The binder covers a patch of helices on a HEAT repeat domain-containing protein from Bacteroidota, along with loops near that target's N-terminus. The surface mixes oily phenylalanine and isoleucine side chains with charged arginine, lysine and glutamate.

Target sequence: MRFFCSSCWNEIAQDTKVCPSCGADIAVLDASSFDEKIMRAFHHPDPQTVRRAVFISGEKQIPQAKEPLIELLKNTKDPYLQEEILKALCHYDDPSLVNIVQPYSLAPYSLIVRITAGNYIRKFLNQK

Starting design, a 63-residue minibinder: MLKEIIKERAGNPFLALLDVVYVLMKAKKAGKKIAKEEIRNAQEWHYRFPPKEEVDELLGKYL

The two are predicted to dock like this:
Amino acid sequence: MRFFCSSCWNEIAQDTKVCPSCGADIAVLDASSFDEKIMRAFHHPDPQTVRRAVFISGEKQIPQAKEPLIELLKNTKDPYLQEEILKALCHYDDPSLVNIVQPYSLAPYSLIVRITAGNYIRKFLNQK
Amino acid sequence: MLKEIIKERAGNPFLALLDVVYVLMKAKKAGKKIAKEEIRNAQEWHYRFPPKEEVDELLGKYL
Repeated sequence: MRFFCSSCWNEIAQDTKVCPSCGADIAVLDASSFDEKIMRAFHHPDPQTVRRAVFISGEKQIPQAKEPLIELLKNTKDPYLQEEILKALCHYDDPSLVNIVQPYSLAPYSLIVRITAGNYIRKFLNQK
Repeated sequence: MLKEIIKERAGNPFLALLDVVYVLMKAKKAGKKIAKEEIRNAQEWHYRFPPKEEVDELLGKYL
């Protein structure tokens, strides 16, 4: 059975108390809520795990995840992750995010990202 | 199918739960049903890792 630090996601030995790679207190991390662990998974090394964590955060509308999702969007060049973040942010029904999302509807972003951002913006054009 | 998802992640109960929740959410959005026996078995596996109430909240809505 393989064990992982839920802060840096490096492999650790069973019963590790302090992660040798990043110094995190494993007991503290393990005591975190599912929602908190989902947000830490935004930084998991496996892109599929990151996209799944993003999807879940949007579906649950995790209140604390809105700002981490925005930060993740700004820091990734992966169009599949950009798409997933834009869809997750849409679940929050927050028209104040339109200004953050609008640049993603334009070149040079990939077609799927531009379409997804455009759909987000159009959702809120008629809510004013 | 949930058993195999859990087996792939068994070294990290949170990652196993993440994948189970993901699959249940995707199935619901697609209008697909997952057998209740599979959901109950996933609950029972995750009950080894507290808190049990959190597992019930996350998975129980699909029963």

Every structure and every verdict on binding here comes from computation, not from experiment. In each round, a script makes one mutation in the incumbent, the best design so far. At the outset, most of the binder's contacts come from its second helix.

### Round 1: F14H

Binder F14, early in helix 2, nestles among target W9, F34, K37, I38 and A41. With histidine there, the design is predicted to bind more weakly. H14 touches target S6, W9 and K37 but loses the rest, probably because a smaller, polar ring suits this greasy pocket less well.

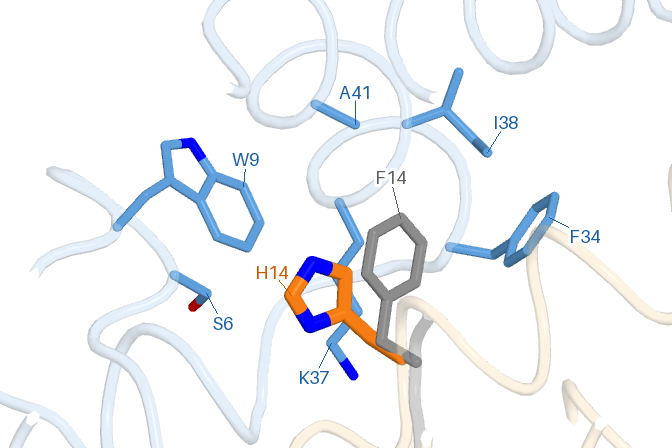
F14H, with the old side chain in gray, the new one in orange, and target residues including W9, F34, K37 and I38 in blue. In every panel, a dashed line is a polar contact in that particular model; the text goes by what most predictions agree on, which may be fewer bonds.

### Round 2: P50F

Binder P50 sits in a loop, with no lasting hold on the target. Phenylalanine here is expected to help, and P50F joins the incumbent. The new ring only grazes target K37, while binder Y22 gains a contact with target I56. These modest changes don't clearly explain the gain.

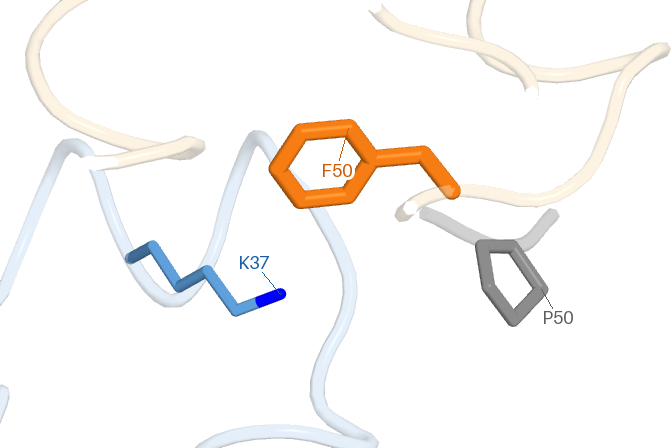
P50F beside target K37.

### Round 3: Y22M

In the middle of helix 2, binder Y22 lies against target R52, F55 and I56. Methionine is far inferior by the score. It keeps R52 and F55 but misses I56, and losses elsewhere include the hydrogen bond from binder R9 to target T49. A flexible chain may brace the interface less well than a broad ring.

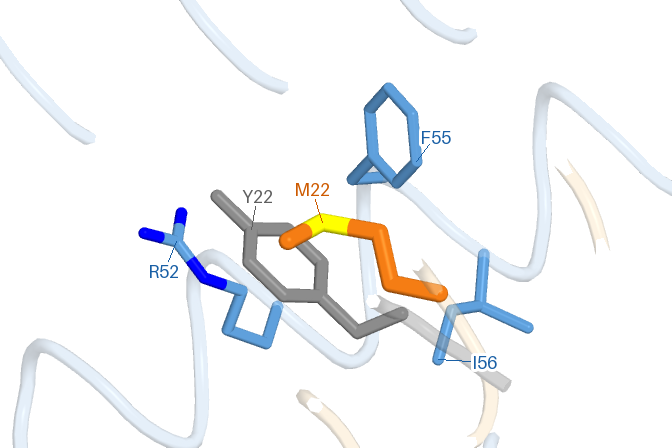
Y22M with target R52, F55 and I56.

### Round 4: F49Y

Binder F49, in helix 3, rests on target M1. Turning it into tyrosine leaves predicted binding about the same, and the incumbent stays. The ring still meets M1, and its added hydroxyl appears to contribute little.

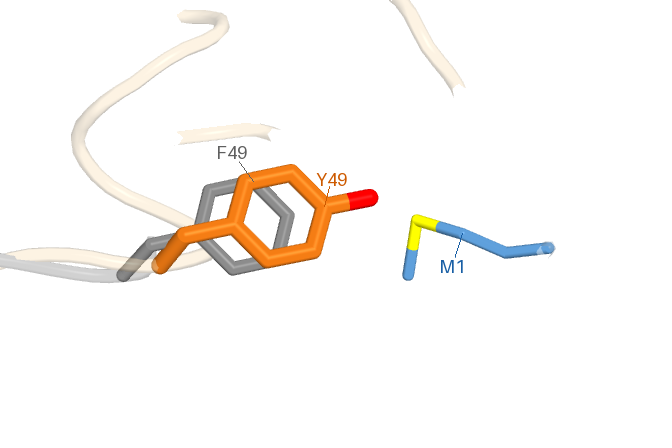
F49Y next to target M1.

### Round 5: E54D

From helix 4, binder E54 leans on target F34 and hydrogen-bonds to its backbone. The shorter aspartate is roughly level by the score and is not kept. D54 makes no persistent target contact, which suggests the hydrogen bond is dispensable.

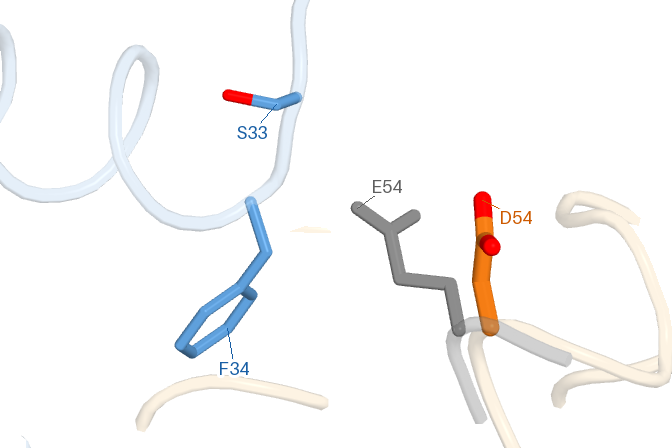
E54D with target S33 and F34.

### Round 6: N12L

Binder loop residue N12 hydrogen-bonds to the backbone of target R2 and touches target F4. Leucine is expected neither to help nor to hurt, so asparagine remains. L12 keeps the F4 contact without the hydrogen bond; oilier packing may offset the loss.

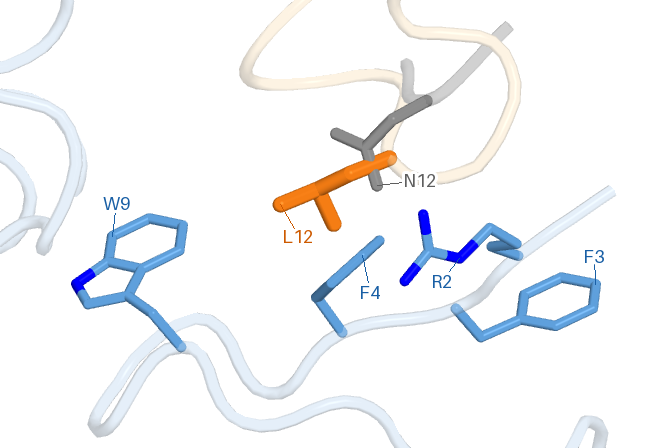
N12L among target R2, F3, F4 and W9.

### Round 7: Y22I

Isoleucine replaces binder Y22, the ring that spans target R52, F55 and I56. This design is predicted to bind much more weakly. I22 reaches the same residues, but the binder shifts: its F14 loses target F34 and I38, and its R9 loses the bond to target T49. The short, branched side chain probably cannot fill the ring's space without unsettling the fit.

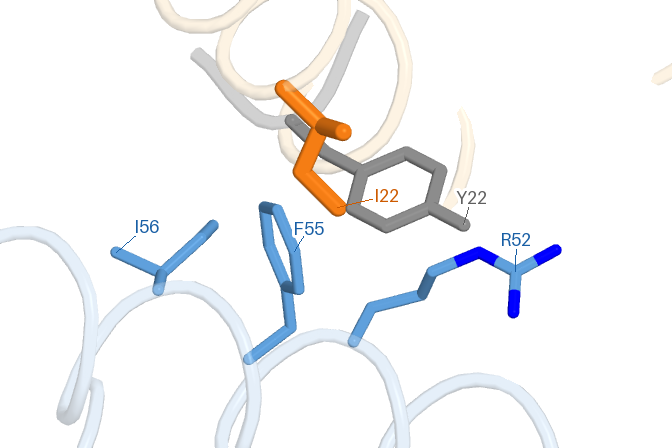
Y22I against target R52, F55 and I56.

### Round 8: A10L

Binder A10, in a loop, sits against target R2, and their backbones share a hydrogen bond. Leucine makes little difference by the score and is set aside. L10 merely brushes target M1 and R2, and the backbone bond disappears at no evident net cost.

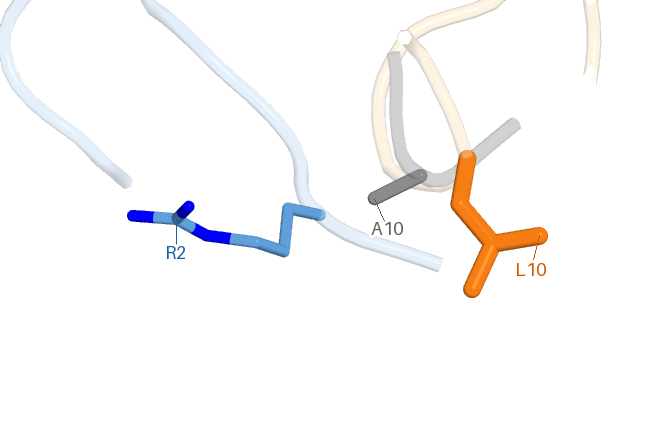
A10L near target R2.

### Round 9: L18F

Binder L18, on helix 2, tucks between target I38, R52 and I56. Phenylalanine is expected to hurt badly. The ring adds target T49 and A53, while binder F14 loses target A41 and binder E54 stops packing against target F34. The likely trouble is crowding: a bulkier residue can touch more neighbors yet fit worse.

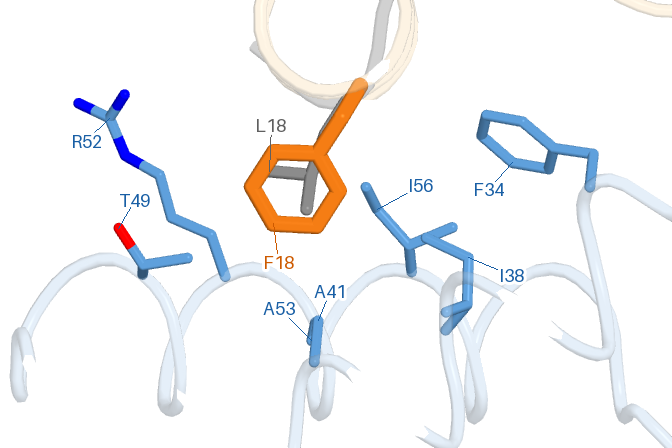
L18F among target residues including I38, T49, R52, A53 and I56.

### Round 10: E57W

Binder E57, on helix 4, has no regular partner on the target. The tryptophan variant is far inferior by the score. W57 reaches target E59 and K60, but binder R9, L18 and V21 lose their respective contacts with target T49, I38 and F34. Accommodating a large ring at the edge seems to disturb the center.

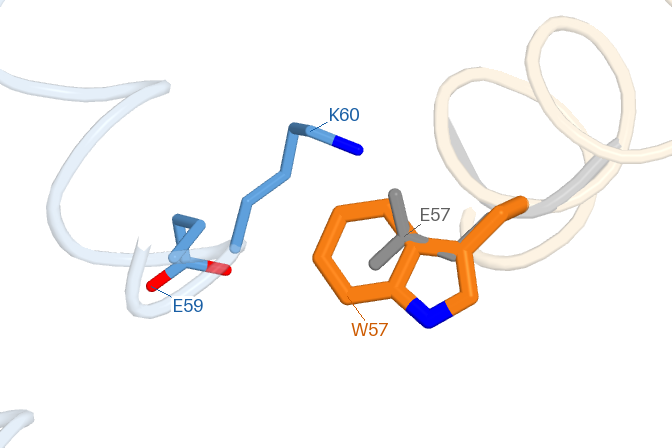
E57W with target E59 and K60, the old binder overlaid on the new pose.

### Round 11: E57Q

The same unengaged binder glutamate now becomes glutamine. Predicted binding hardly moves, and the incumbent stands. Q57 also stays clear of the target, so tryptophan's penalty probably comes from bulk rather than the missing charge.

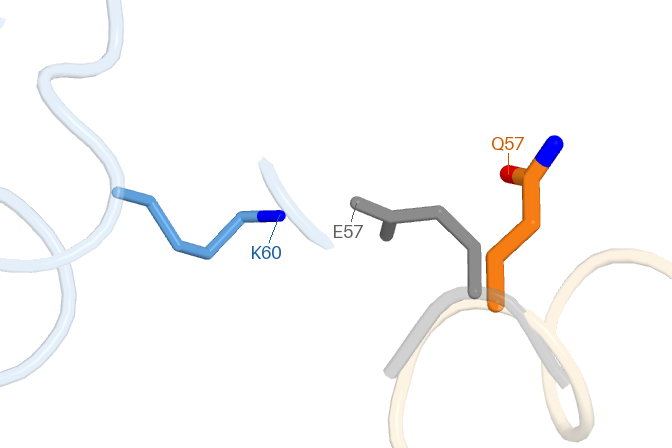
E57Q with target K60.

### Round 12: M25Q

Binder M25 stretches from helix 2 across target F55, I56, E59 and K60. With glutamine, the design is predicted to bind more weakly. Q25 keeps F55 and E59 and hydrogen-bonds to the latter, but gives up I56 and K60, and binder V21, Y22 and E54 also lose packing. The polar bond apparently cannot repay the lost hydrophobic contact.

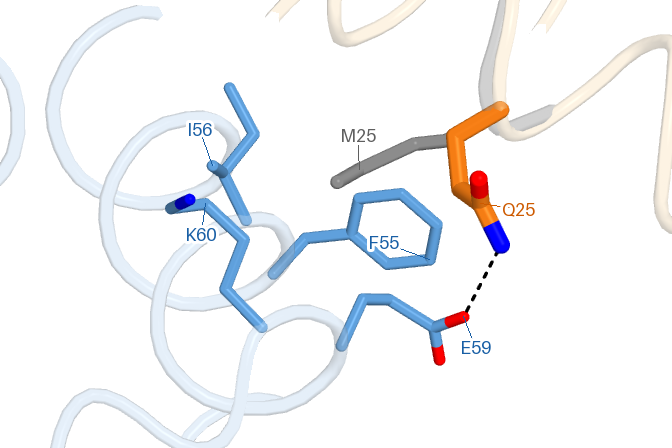
M25Q facing target F55, I56, E59 and K60.

### Round 13: Y22R

Arginine takes the place of binder Y22 over target R52, F55 and I56. The mutation is expected to hurt a great deal. R22 loses I56 and puts a positive charge beside R52. Repulsion may contribute, but uncharged methionine and isoleucine also fare badly, so the missing tyrosine ring is the likelier common cause.

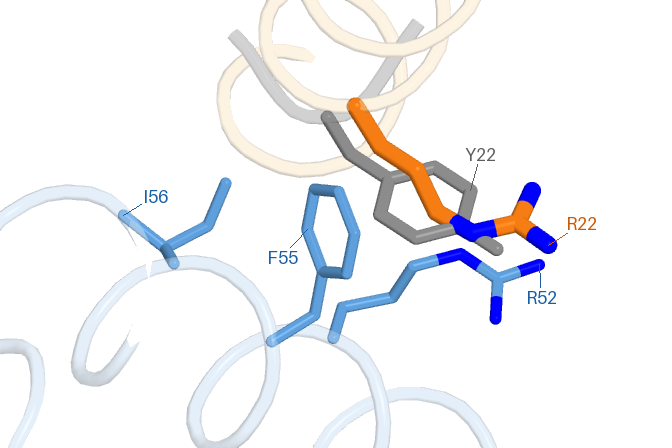
Y22R alongside target R52, F55 and I56.

### Round 14: L15F

In the incumbent, L15 of helix 2 touches target F4 and W9. Phenylalanine comes out about even by the score and is not adopted. It keeps both partners and adds target H44 and T49, so there seems to be room for a ring but little reward.

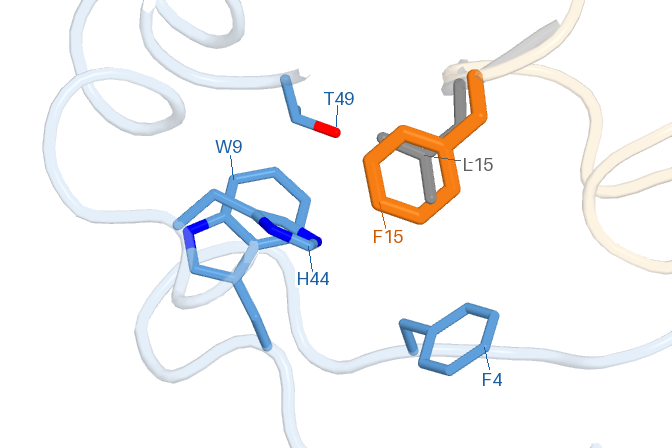
L15F with target F4, W9, H44 and T49.

### Round 15: D56E

Binder D56, on helix 4, makes no sustained contact with the target. The glutamate version is predicted to bind about as tightly, leaving the incumbent in place. E56 carries the same charge and is equally uninvolved, which probably explains the tie.

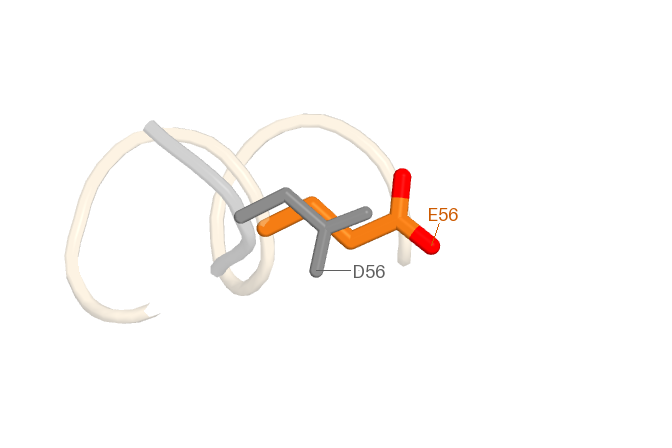
D56E, with no target residue close enough to draw.

### Round 16: F14Y

Tyrosine adds a hydroxyl to binder F14, in its pocket of target W9, F34, K37, I38 and A41. The result is predicted to bind far more weakly. Y14 retains only K37. As with histidine, the pocket seems to reject a polar group, and the extra length may make matters worse.

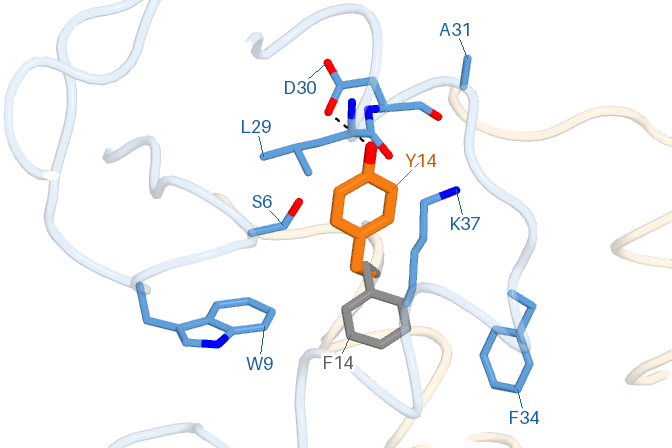
F14Y with target residues including S6, W9, F34 and K37.

### Round 17: A10K

Lysine replaces binder A10, which touches target R2 and pairs with its backbone. This design is superior by the score and becomes the incumbent. Unlike leucine, lysine preserves both interactions, though it brings a positive charge close to R2. Since alanine makes the same contacts, they leave the gain unexplained.

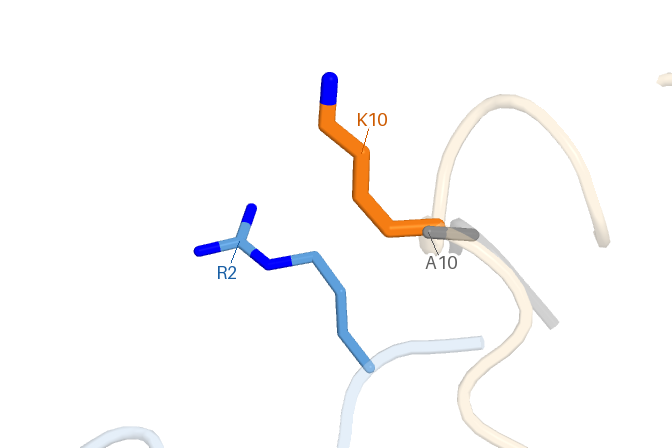
A10K beside target R2.

### The final design

The best design carries P50F and A10K. It is predicted to bind much more tightly than the start, and its interface is modelled with confidence.

Final sequence: MLKEIIKERKGNPFLALLDVVYVLMKAKKAGKKIAKEEIRNAQEWHYRFFPKEEVDELLGKYL

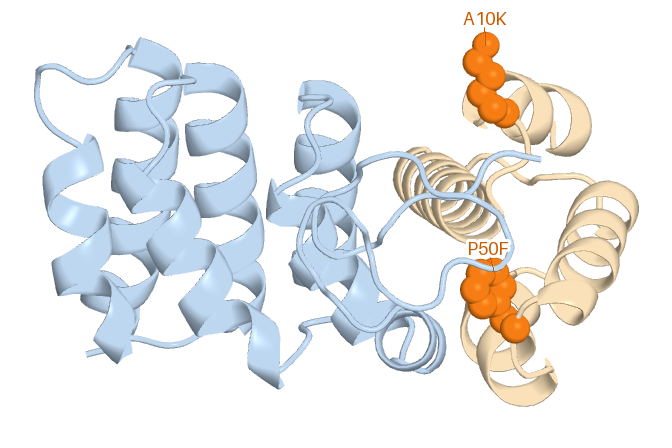
The final complex, with the target in pale blue, the binder in pale orange, and the side chains changed by A10K and P50F as orange spheres.

### What this target wants

The predictions favor a helix that lays a well-fitted hydrophobic face over target F34, I38, F55 and I56. On the binder, that means phenylalanine at 14, leucine rather than a bulky ring at 18, tyrosine at 22, and a long nonpolar chain such as methionine at 25. Binder L17 and V21 add packing, and D19 and K29 form salt bridges with target R52 and E59, though no round tests these positions.

Both gains come from the binder's loops, with lysine at 10 and phenylalanine at 50, for reasons the contacts leave unclear. Binder positions 12, 15, 49, 54 and 56 tolerate the replacements tried.

The predictions argue against polar side chains at binder 14 or 25, non-aromatic ones at 22, and large rings at 18 or 57. On this surface, an extra contact or hydrogen bond is expected to be a poor trade if it disturbs the central packing.